# Designing a minibinder for a DUF4219 domain-containing protein

The target is a DUF4219 domain-containing protein from Vitis vinifera.

Target sequence: MEPHQEGASIGRPPFLTGKNYSHWKVRMQYFLKMQSEKVWNAVEFGWSPPKVLDREGRPTHVIKPKLEWDRGDNEASENNARAMYSIFNAISTDEFRRIATCTSAKEAWDIL

Starting binder: SLAEEMLEEFDLEKEDFTEEADYRLDIFLFRFFKRMVRENGGEPSGEALEEFRQAAKKLIDLYEEKKAAKQ

Predicted starting complex, target first:
């Protein structure tokens, strides 16, 4: 299969070739925004697993059990996953292990 | 488990840990990811991605450990 240079057709993520990450990032940003602004927000602002709140409503260091996630927690997690999938699916193999273990799309984005 | 599948398919004992080995690991993880997506029939759930992330981390950590031991 031939790699696509920088661009993708409408509805497909841009394919990253070589080390031209800045051009890819601009086009990928618009691709993600077209899917959902919330998906792009996961890249721009990041995501982390929701945390148990103390009695004053402040996050503790304890990760909230997944069974206790509310609708908003699940939506944020899914938006992050969709952003991660889009990024993973659009990059080349070079140094894939650098981003393969990221928990957030922002983390992966900042590495690239 | 997914981690066990990765360790069975990527033979760390036969690796020479050159720069080409790093590239072989990159290719393996990328192809494993693509296969998982294909077998899932499309975009994986957040849980499936987390399982992949944890399995990849185990393989990468072990790879780096063995690479360091050979230097």
């Amino acid at each position: 299969m031939e790699p696509h240079q920088e661009g993708a057709s409408i509805g497909r993520p841009p394919f990253l070739t070589g080390k031209n990450y800045s051009h890819w990032k601009v086009r990928m940003q618009y691709f993600l925004k077209m899917q959902s602004e919330k998906v792009w927000n996961a890249v721009e602002f990041g995501w982390s697993p929701p945390k148990v709140l103390d009695r004053e409503g402040r996050p503790t260091h304890v990760i909230k059990p997944k069974l206790e996630w509310d609708r908003g927690d699940n939506e944020a997690s899914e938006n992050n996953a969709r952003a991660m999938y889009s990024i993973f699916n659009a990059i080349s193999t070079d140094e894939f292990r650098r981003i393969a273990t990221c928990t957030s799309a922002k983390e992966a984005w900042d590495i690239l | 488990s997914l981690a066990e599948e990765m360790l069975e398919e990527f033979d760390l004992e036969k690796e020479d840990f050159t720069e080409e080995a790093d590239y072989r690991l990159d290719i393996f993880l990328f192809r494993f990811f693509k296969r998982m997506v294909r077998e899932n029939g499309g975009e994986p759930s957040g849980e499936a991605l987390e399982e992949f992330r944890q399995a990849a981390k185990k393989l990468i950590d072990l790879y780096e450990e063995k690479k360091a031991a050979k230097q």

All structures and binding changes here are computed predictions, not measurements.

## Step 1

Suppose L25T and R53V are introduced into the binder. What happens to its binding?

It is predicted to weaken, so the starting design stays. Binder Leu25 rests against target Arg97, whereas the shorter Thr25 makes no lasting contact. Binder Val53 reaches target Phe88 but gives up Arg53's contact with target Thr103 and its hydrogen bond to the Thr101 backbone. Either substitution could be responsible.

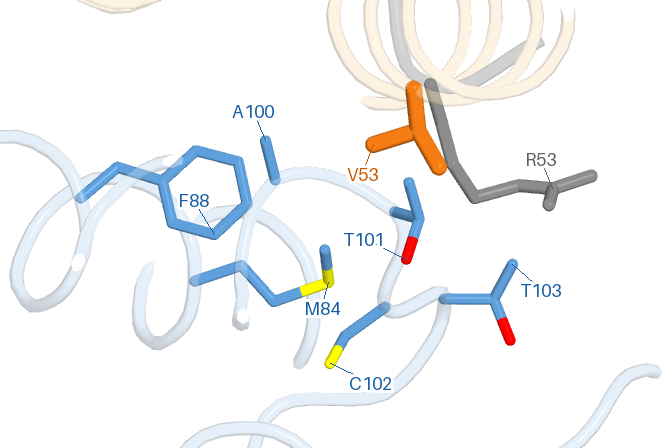
R53V near target Phe88 and Thr101 to Thr103, with the old side chain gray, the new one orange and target residues blue. The close-ups each come from a single predicted structure, whose polar contacts are dashed; some don't hold up in repeat predictions, and the text doesn't count them.

## Step 2

Weaker or stronger: the binder with L25Y and E43K?

Far weaker, by prediction, and the pair is dropped. Binder Leu25 lies against target Arg97, and the binder's loop residue Glu43 forms a salt bridge with target Arg82. The variant cannot be placed reliably, so its contacts are unknown, though lysine could plausibly repel Arg82.

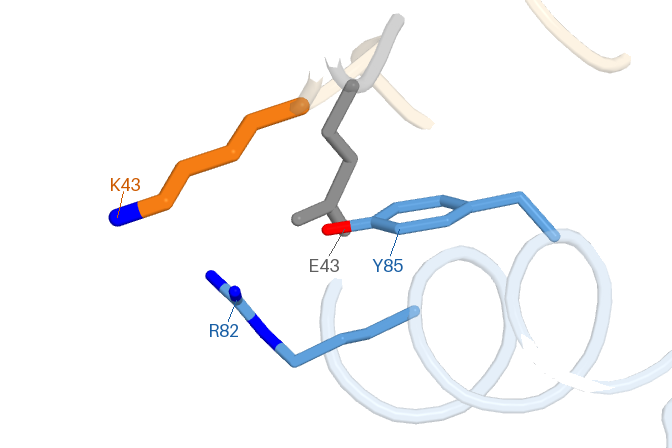
E43K beside target Arg82 and Tyr85.

## Step 3

Consider E47F with R53G. Does the pair raise, lower or preserve binding?

It lowers predicted binding sharply and is discarded. In the binder's third helix, Glu47 pairs with target Lys66, and Arg53 lies along target Thr101 to Thr103. No dependable complex emerges for the variant, but phenylalanine cannot supply that charge, nor glycine that reach.

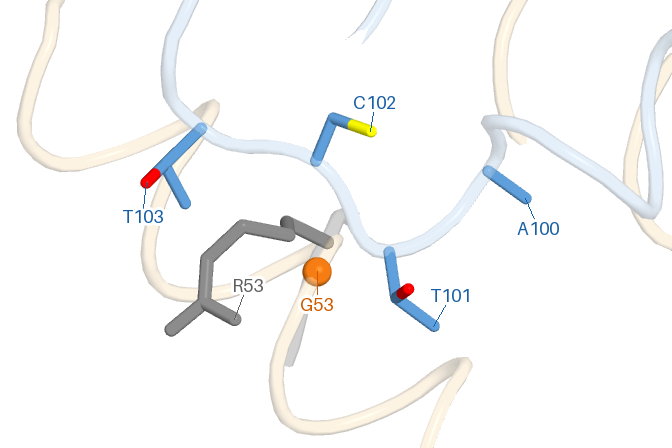
R53G beside target Ala100 to Thr103.

## Step 4

In which direction do D26G and F30K push binding?

Upward, in the prediction, making this the running best. In the binder's second helix, Phe30 lies against target Thr93 and Phe96. Lys30 still meets Phe96 and adds hydrogen bonds to the target backbone at Phe88 and Ile91. Lysine suits such a site: its carbon chain can cover a ring while its amine reaches carbonyl oxygens.

Binder Gly26 gives up Asp26's salt bridge and hydrogen bond to target Arg97. The new bonds may outweigh this loss, but neither substitution is tested alone.

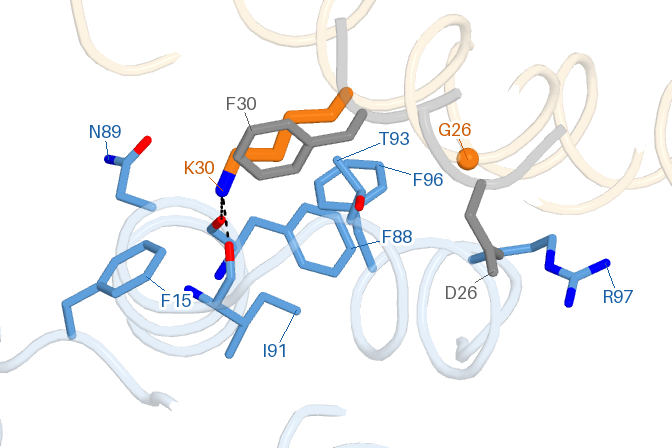
F30K and D26G near target Phe88, Ile91, Thr93, Phe96 and Arg97.

## Step 5

Are Y23K and I60E worth making?

Probably, yes: a gain in binding is predicted, and both join the running best. Binder Ile60 only grazes target Arg97, whereas Glu60 forms a salt bridge with it, perhaps replacing the one lost with binder Asp26. Binder position 23 goes from marginal contact to none that persists. The charge pair is the more visible explanation, although Lys23 may contribute.

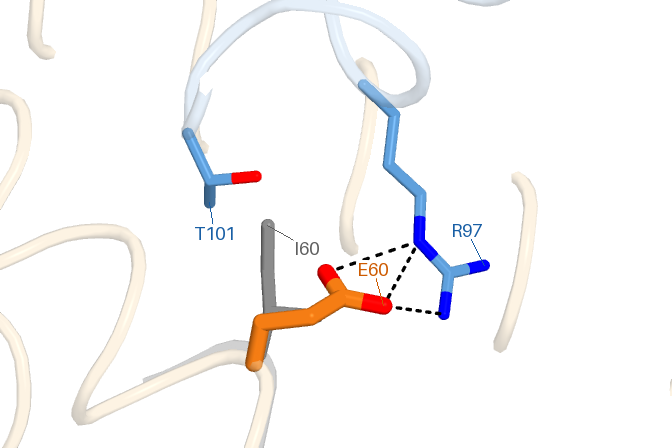
I60E beside target Arg97 and Thr101.

## Step 6

Relative to the running best, are L29M and F52G expected to raise or lower binding?

Lower it greatly, so neither is kept. Binder Met29 touches target Phe96 and Arg97 just as Leu29 does. Binder Gly52, however, loses Phe52's contacts with target Phe88 and Phe96. Removing the ring probably leaves a hydrophobic gap, and glycine may also loosen the helix.

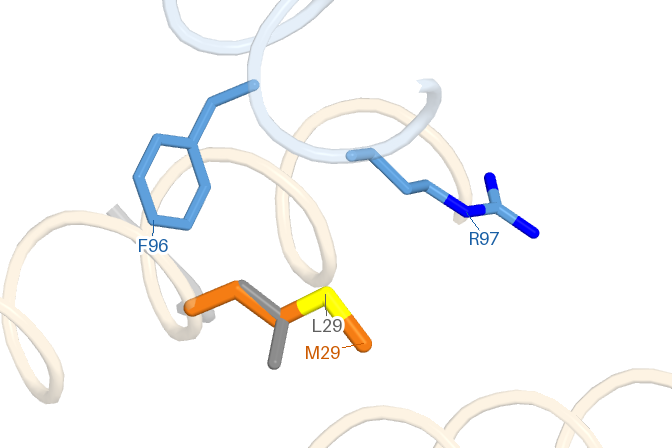
L29M beside target Phe96 and Arg97.

## Step 7

Suppose the binder takes F33L and E43Q. What happens to binding?

It is expected to weaken, and the running best stands. Binder Leu33 keeps Phe33's target partners, Tyr85, Phe88 and Phe96, with a smaller side chain. Neutral binder Gln43 loses Glu43's salt bridge to target Arg82 and its contact with Tyr85. Lost charge pairing and looser packing could both matter.

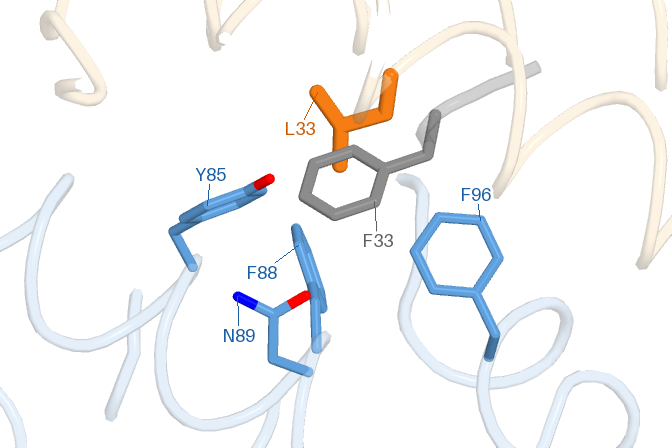
F33L among target Tyr85, Phe88, Asn89 and Phe96.

## Step 8

Is the binder weaker or stronger with K30F and A56R?

Much weaker, as modelled, and the pair is set aside. Phenylalanine cannot make binder Lys30's hydrogen bonds to the target backbone. Binder Ala56 sits at the edge of contact with target Ala100 and Thr101, where arginine may be too bulky. The variant's placement is too uncertain to confirm either idea.

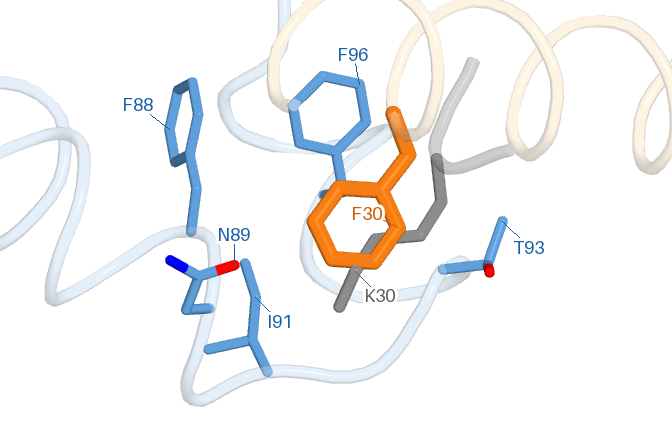
K30F near target Phe88, Ile91, Thr93 and Phe96.

## Step 9

Consider L25E with F33Y. Does binding rise, fall or hold?

It is predicted to fall, so neither carries forward. Binder Glu25 trades Leu25's packing against target Arg97 for a salt bridge. Binder Tyr33 keeps target Phe88 and Phe96 but loses Tyr85, and binder Phe52 slips off Phe88. The added hydroxyl may disturb this aromatic cluster, though losing the leucine could also cost something.

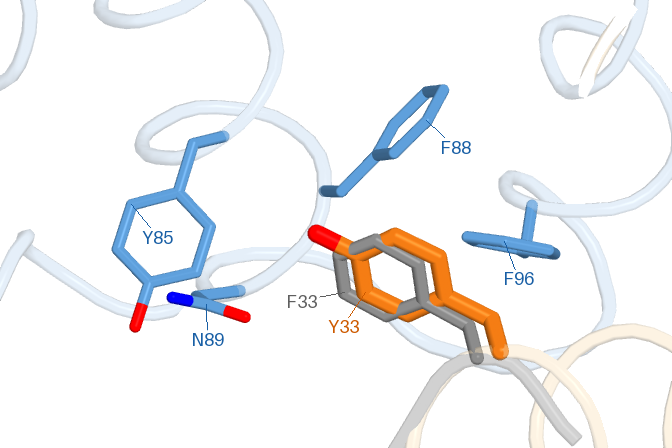
F33Y among target Tyr85, Phe88, Asn89 and Phe96.

## Step 10

Which way do F52Y and E64K push binding?

Neither way: predicted binding stays about level, and the running best is retained. Binder Tyr52 holds target Phe96 but not Phe88, and binder Lys64 loses Glu64's salt bridge to target Arg97. That bridge appears dispensable, perhaps because binder Asp22 and Glu60 still pair with the same arginine.

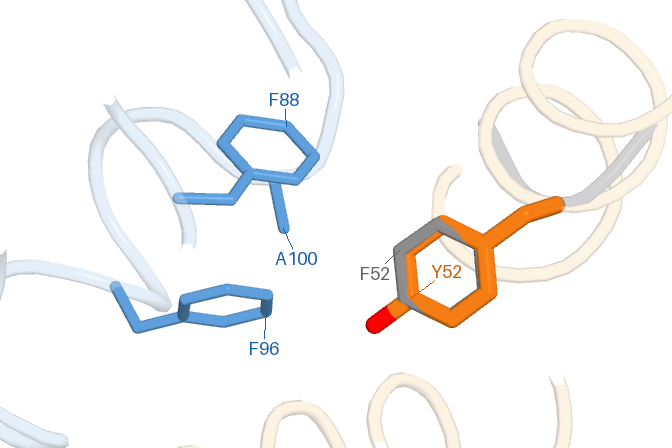
F52Y beside target Phe88, Phe96 and Ala100.

## Step 11

Is it worth trying F33Y with E43K?

Probably not: a large fall in binding is predicted, and the pair is dropped. Binder Tyr33 gains a hydrogen bond to target Asn89 but again loses Tyr85. Binder Lys43 abandons Glu43's contacts with target Arg82 and Tyr85. The fall exceeds that of step 9, which also has F33Y, suggesting that the charge reversal is costly.

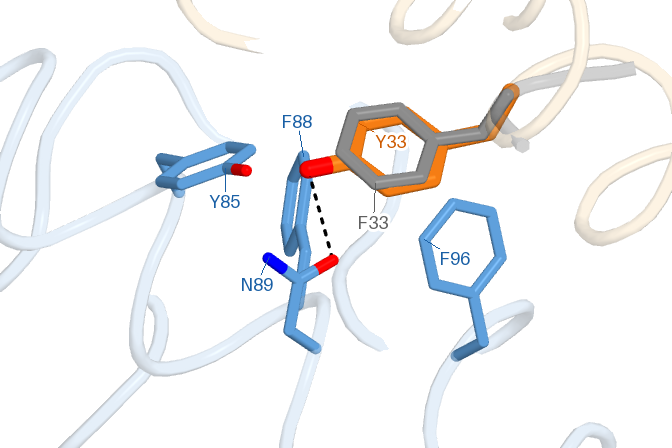
F33Y with target Tyr85, Phe88, Asn89 and Phe96.

## Step 12

Against the running best, should E43Q and A56E raise or lower binding?

A steep drop is expected, and neither is adopted. Glutamine lacks the charge that pairs binder Glu43 with target Arg82, while replacing binder Ala56 may crowd an acid against target Ala100 and Thr101. With no trustworthy bound structure, these remain guesses.

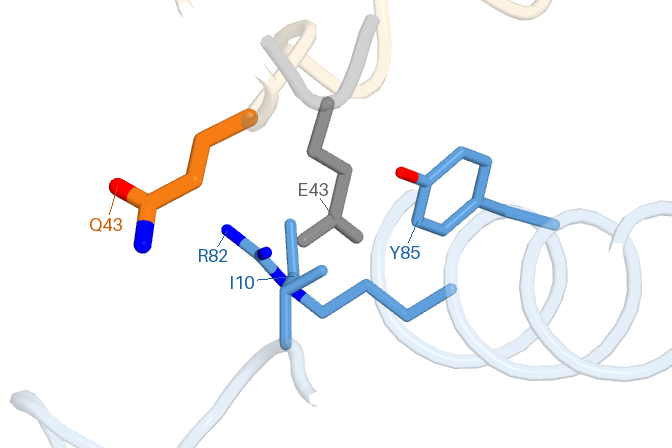
E43Q near target Ile10, Arg82 and Tyr85.

## Step 13

Suppose K30F and F33Y enter together. What becomes of binding?

It is predicted to weaken greatly, leaving the running best in place. Binder Phe30 still touches target Thr93 and Phe96 but lacks Lys30's backbone hydrogen bonds, and binder Tyr33 again loses target Tyr85. Together with step 8, this suggests that packing alone does not replace the lysine's polar anchor.

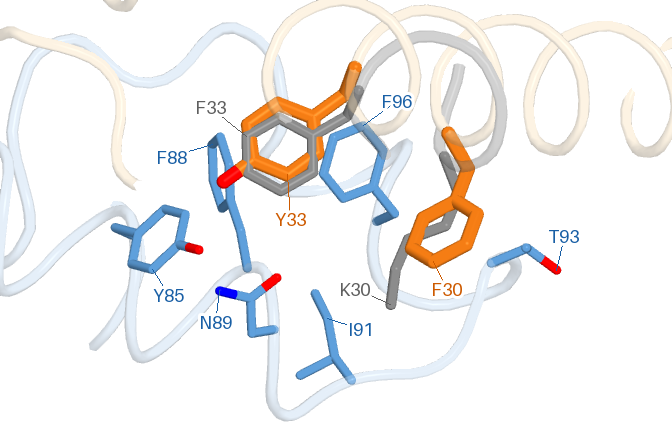
K30F and F33Y near target Tyr85, Phe88, Ile91, Thr93 and Phe96.

## Step 14

Weaker or stronger: the binder with L25D and E64W?

Far weaker in the prediction, so both are discarded. Binder Asp25 keeps Leu25's contact with target Arg97 and adds a salt bridge. Binder Trp64 finds no steady partner, however, and the Arg97 bridges from binder positions 60 and 64 both disappear. The placement of the acids may matter, as may aspartate's poor fit in helices.

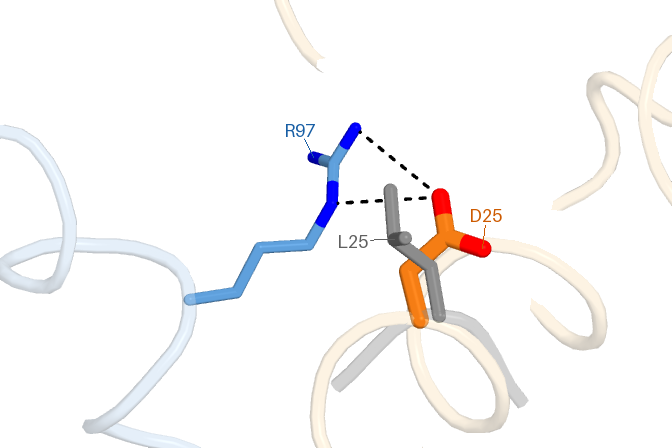
L25D beside target Arg97.

## Step 15

Consider D22S with S45L. Does the pair raise, lower or preserve binding?

It roughly preserves predicted binding and is not kept. Binder Ser22 replaces Asp22's salt bridge to target Arg97 with a hydrogen bond. In the binder's loop, Ser45 only brushes target Glu78, whereas Leu45 hydrogen-bonds to it through the backbone and covers target Ala81, Arg82 and Tyr85. Gains and losses may cancel.

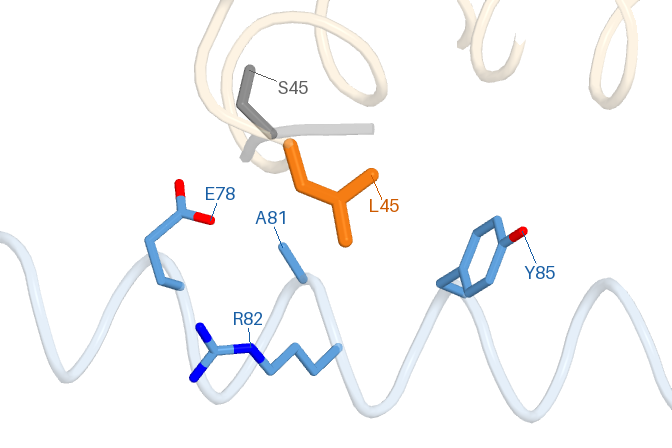
S45L near target Glu78, Ala81, Arg82 and Tyr85.

## Step 16

In which direction do L29N and A56V move binding?

Hardly anywhere, as computed, so the running best stays. Binder Asn29 keeps Leu29's contact with target Phe96 but loses Arg97, while binder Val56 meets target Thr101 more fully than Ala56 does. Either both changes are tolerated or they offset each other.

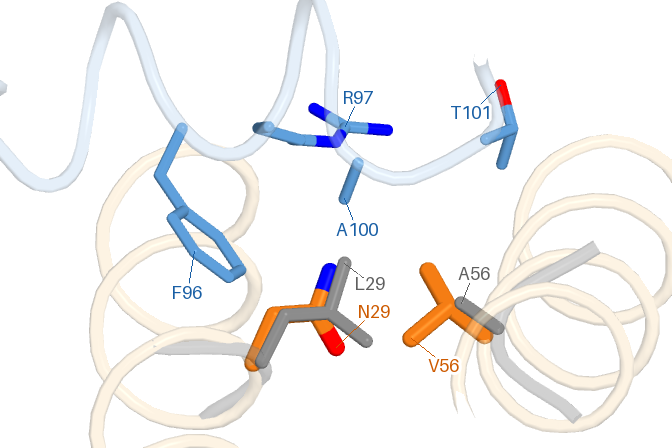
L29N and A56V near target Phe96, Arg97, Ala100 and Thr101.

## Step 17

Are D22E and L49F worth adding?

Probably not: binding is predicted to fall, and they are left out. Binder Glu22 preserves the salt bridge to target Arg97. Binder Phe49 extends Leu49's contact with target Ala81 to Met84, Tyr85 and Phe88, while binder Phe52 loses Phe88. The rings may compete for space, but the contacts do not clearly explain the decline.

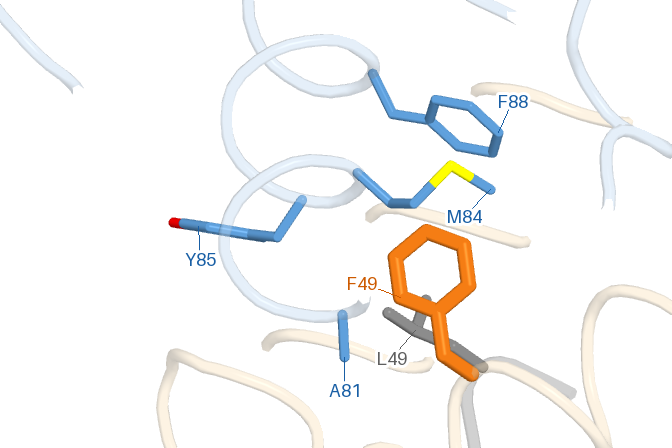
L49F among target Ala81, Met84, Tyr85 and Phe88.

## What the predictions favor

The overall best is the design from step 5, carrying Y23K, D26G, F30K and I60E. It is predicted to bind far better than the start, with a confidently modelled interface.

Final binder: SLAEEMLEEFDLEKEDFTEEADKRLGIFLKRFFKRMVRENGGEPSGEALEEFRQAAKKLEDLYEEKKAAKQ

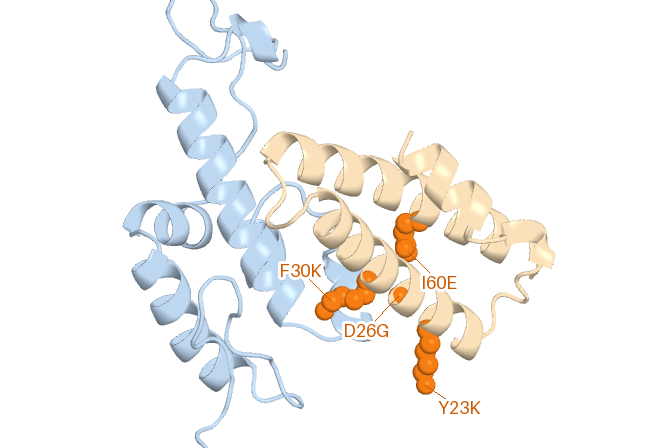
The final complex, with the target pale blue, the binder pale orange and side chains that differ from the start as orange spheres.

The predictions favor an aromatic core against target Tyr85, Phe88 and Phe96, supplied by phenylalanine at binder position 33 and a ring at 52, where tyrosine also seems tolerated. Beside it, they favor binder Lys30, which hydrogen-bonds to the target backbone at Phe88 and Ile91.

Around that core, they favor acids facing the target's arginines: binder Glu43 for Arg82 and binder Glu60 for Arg97. The acids at binder positions 22 and 64 look more replaceable. Binder Leu25 against target Arg97, and binder Arg53 along the target's Thr101 loop, also appear worth keeping.

The predictions disfavor neutralizing or reversing the charge at binder position 43, glycine at 52 or 53, leucine or tyrosine at 33, and long charged side chains at 56. Because every substitution comes paired with another, each of these preferences is an inference.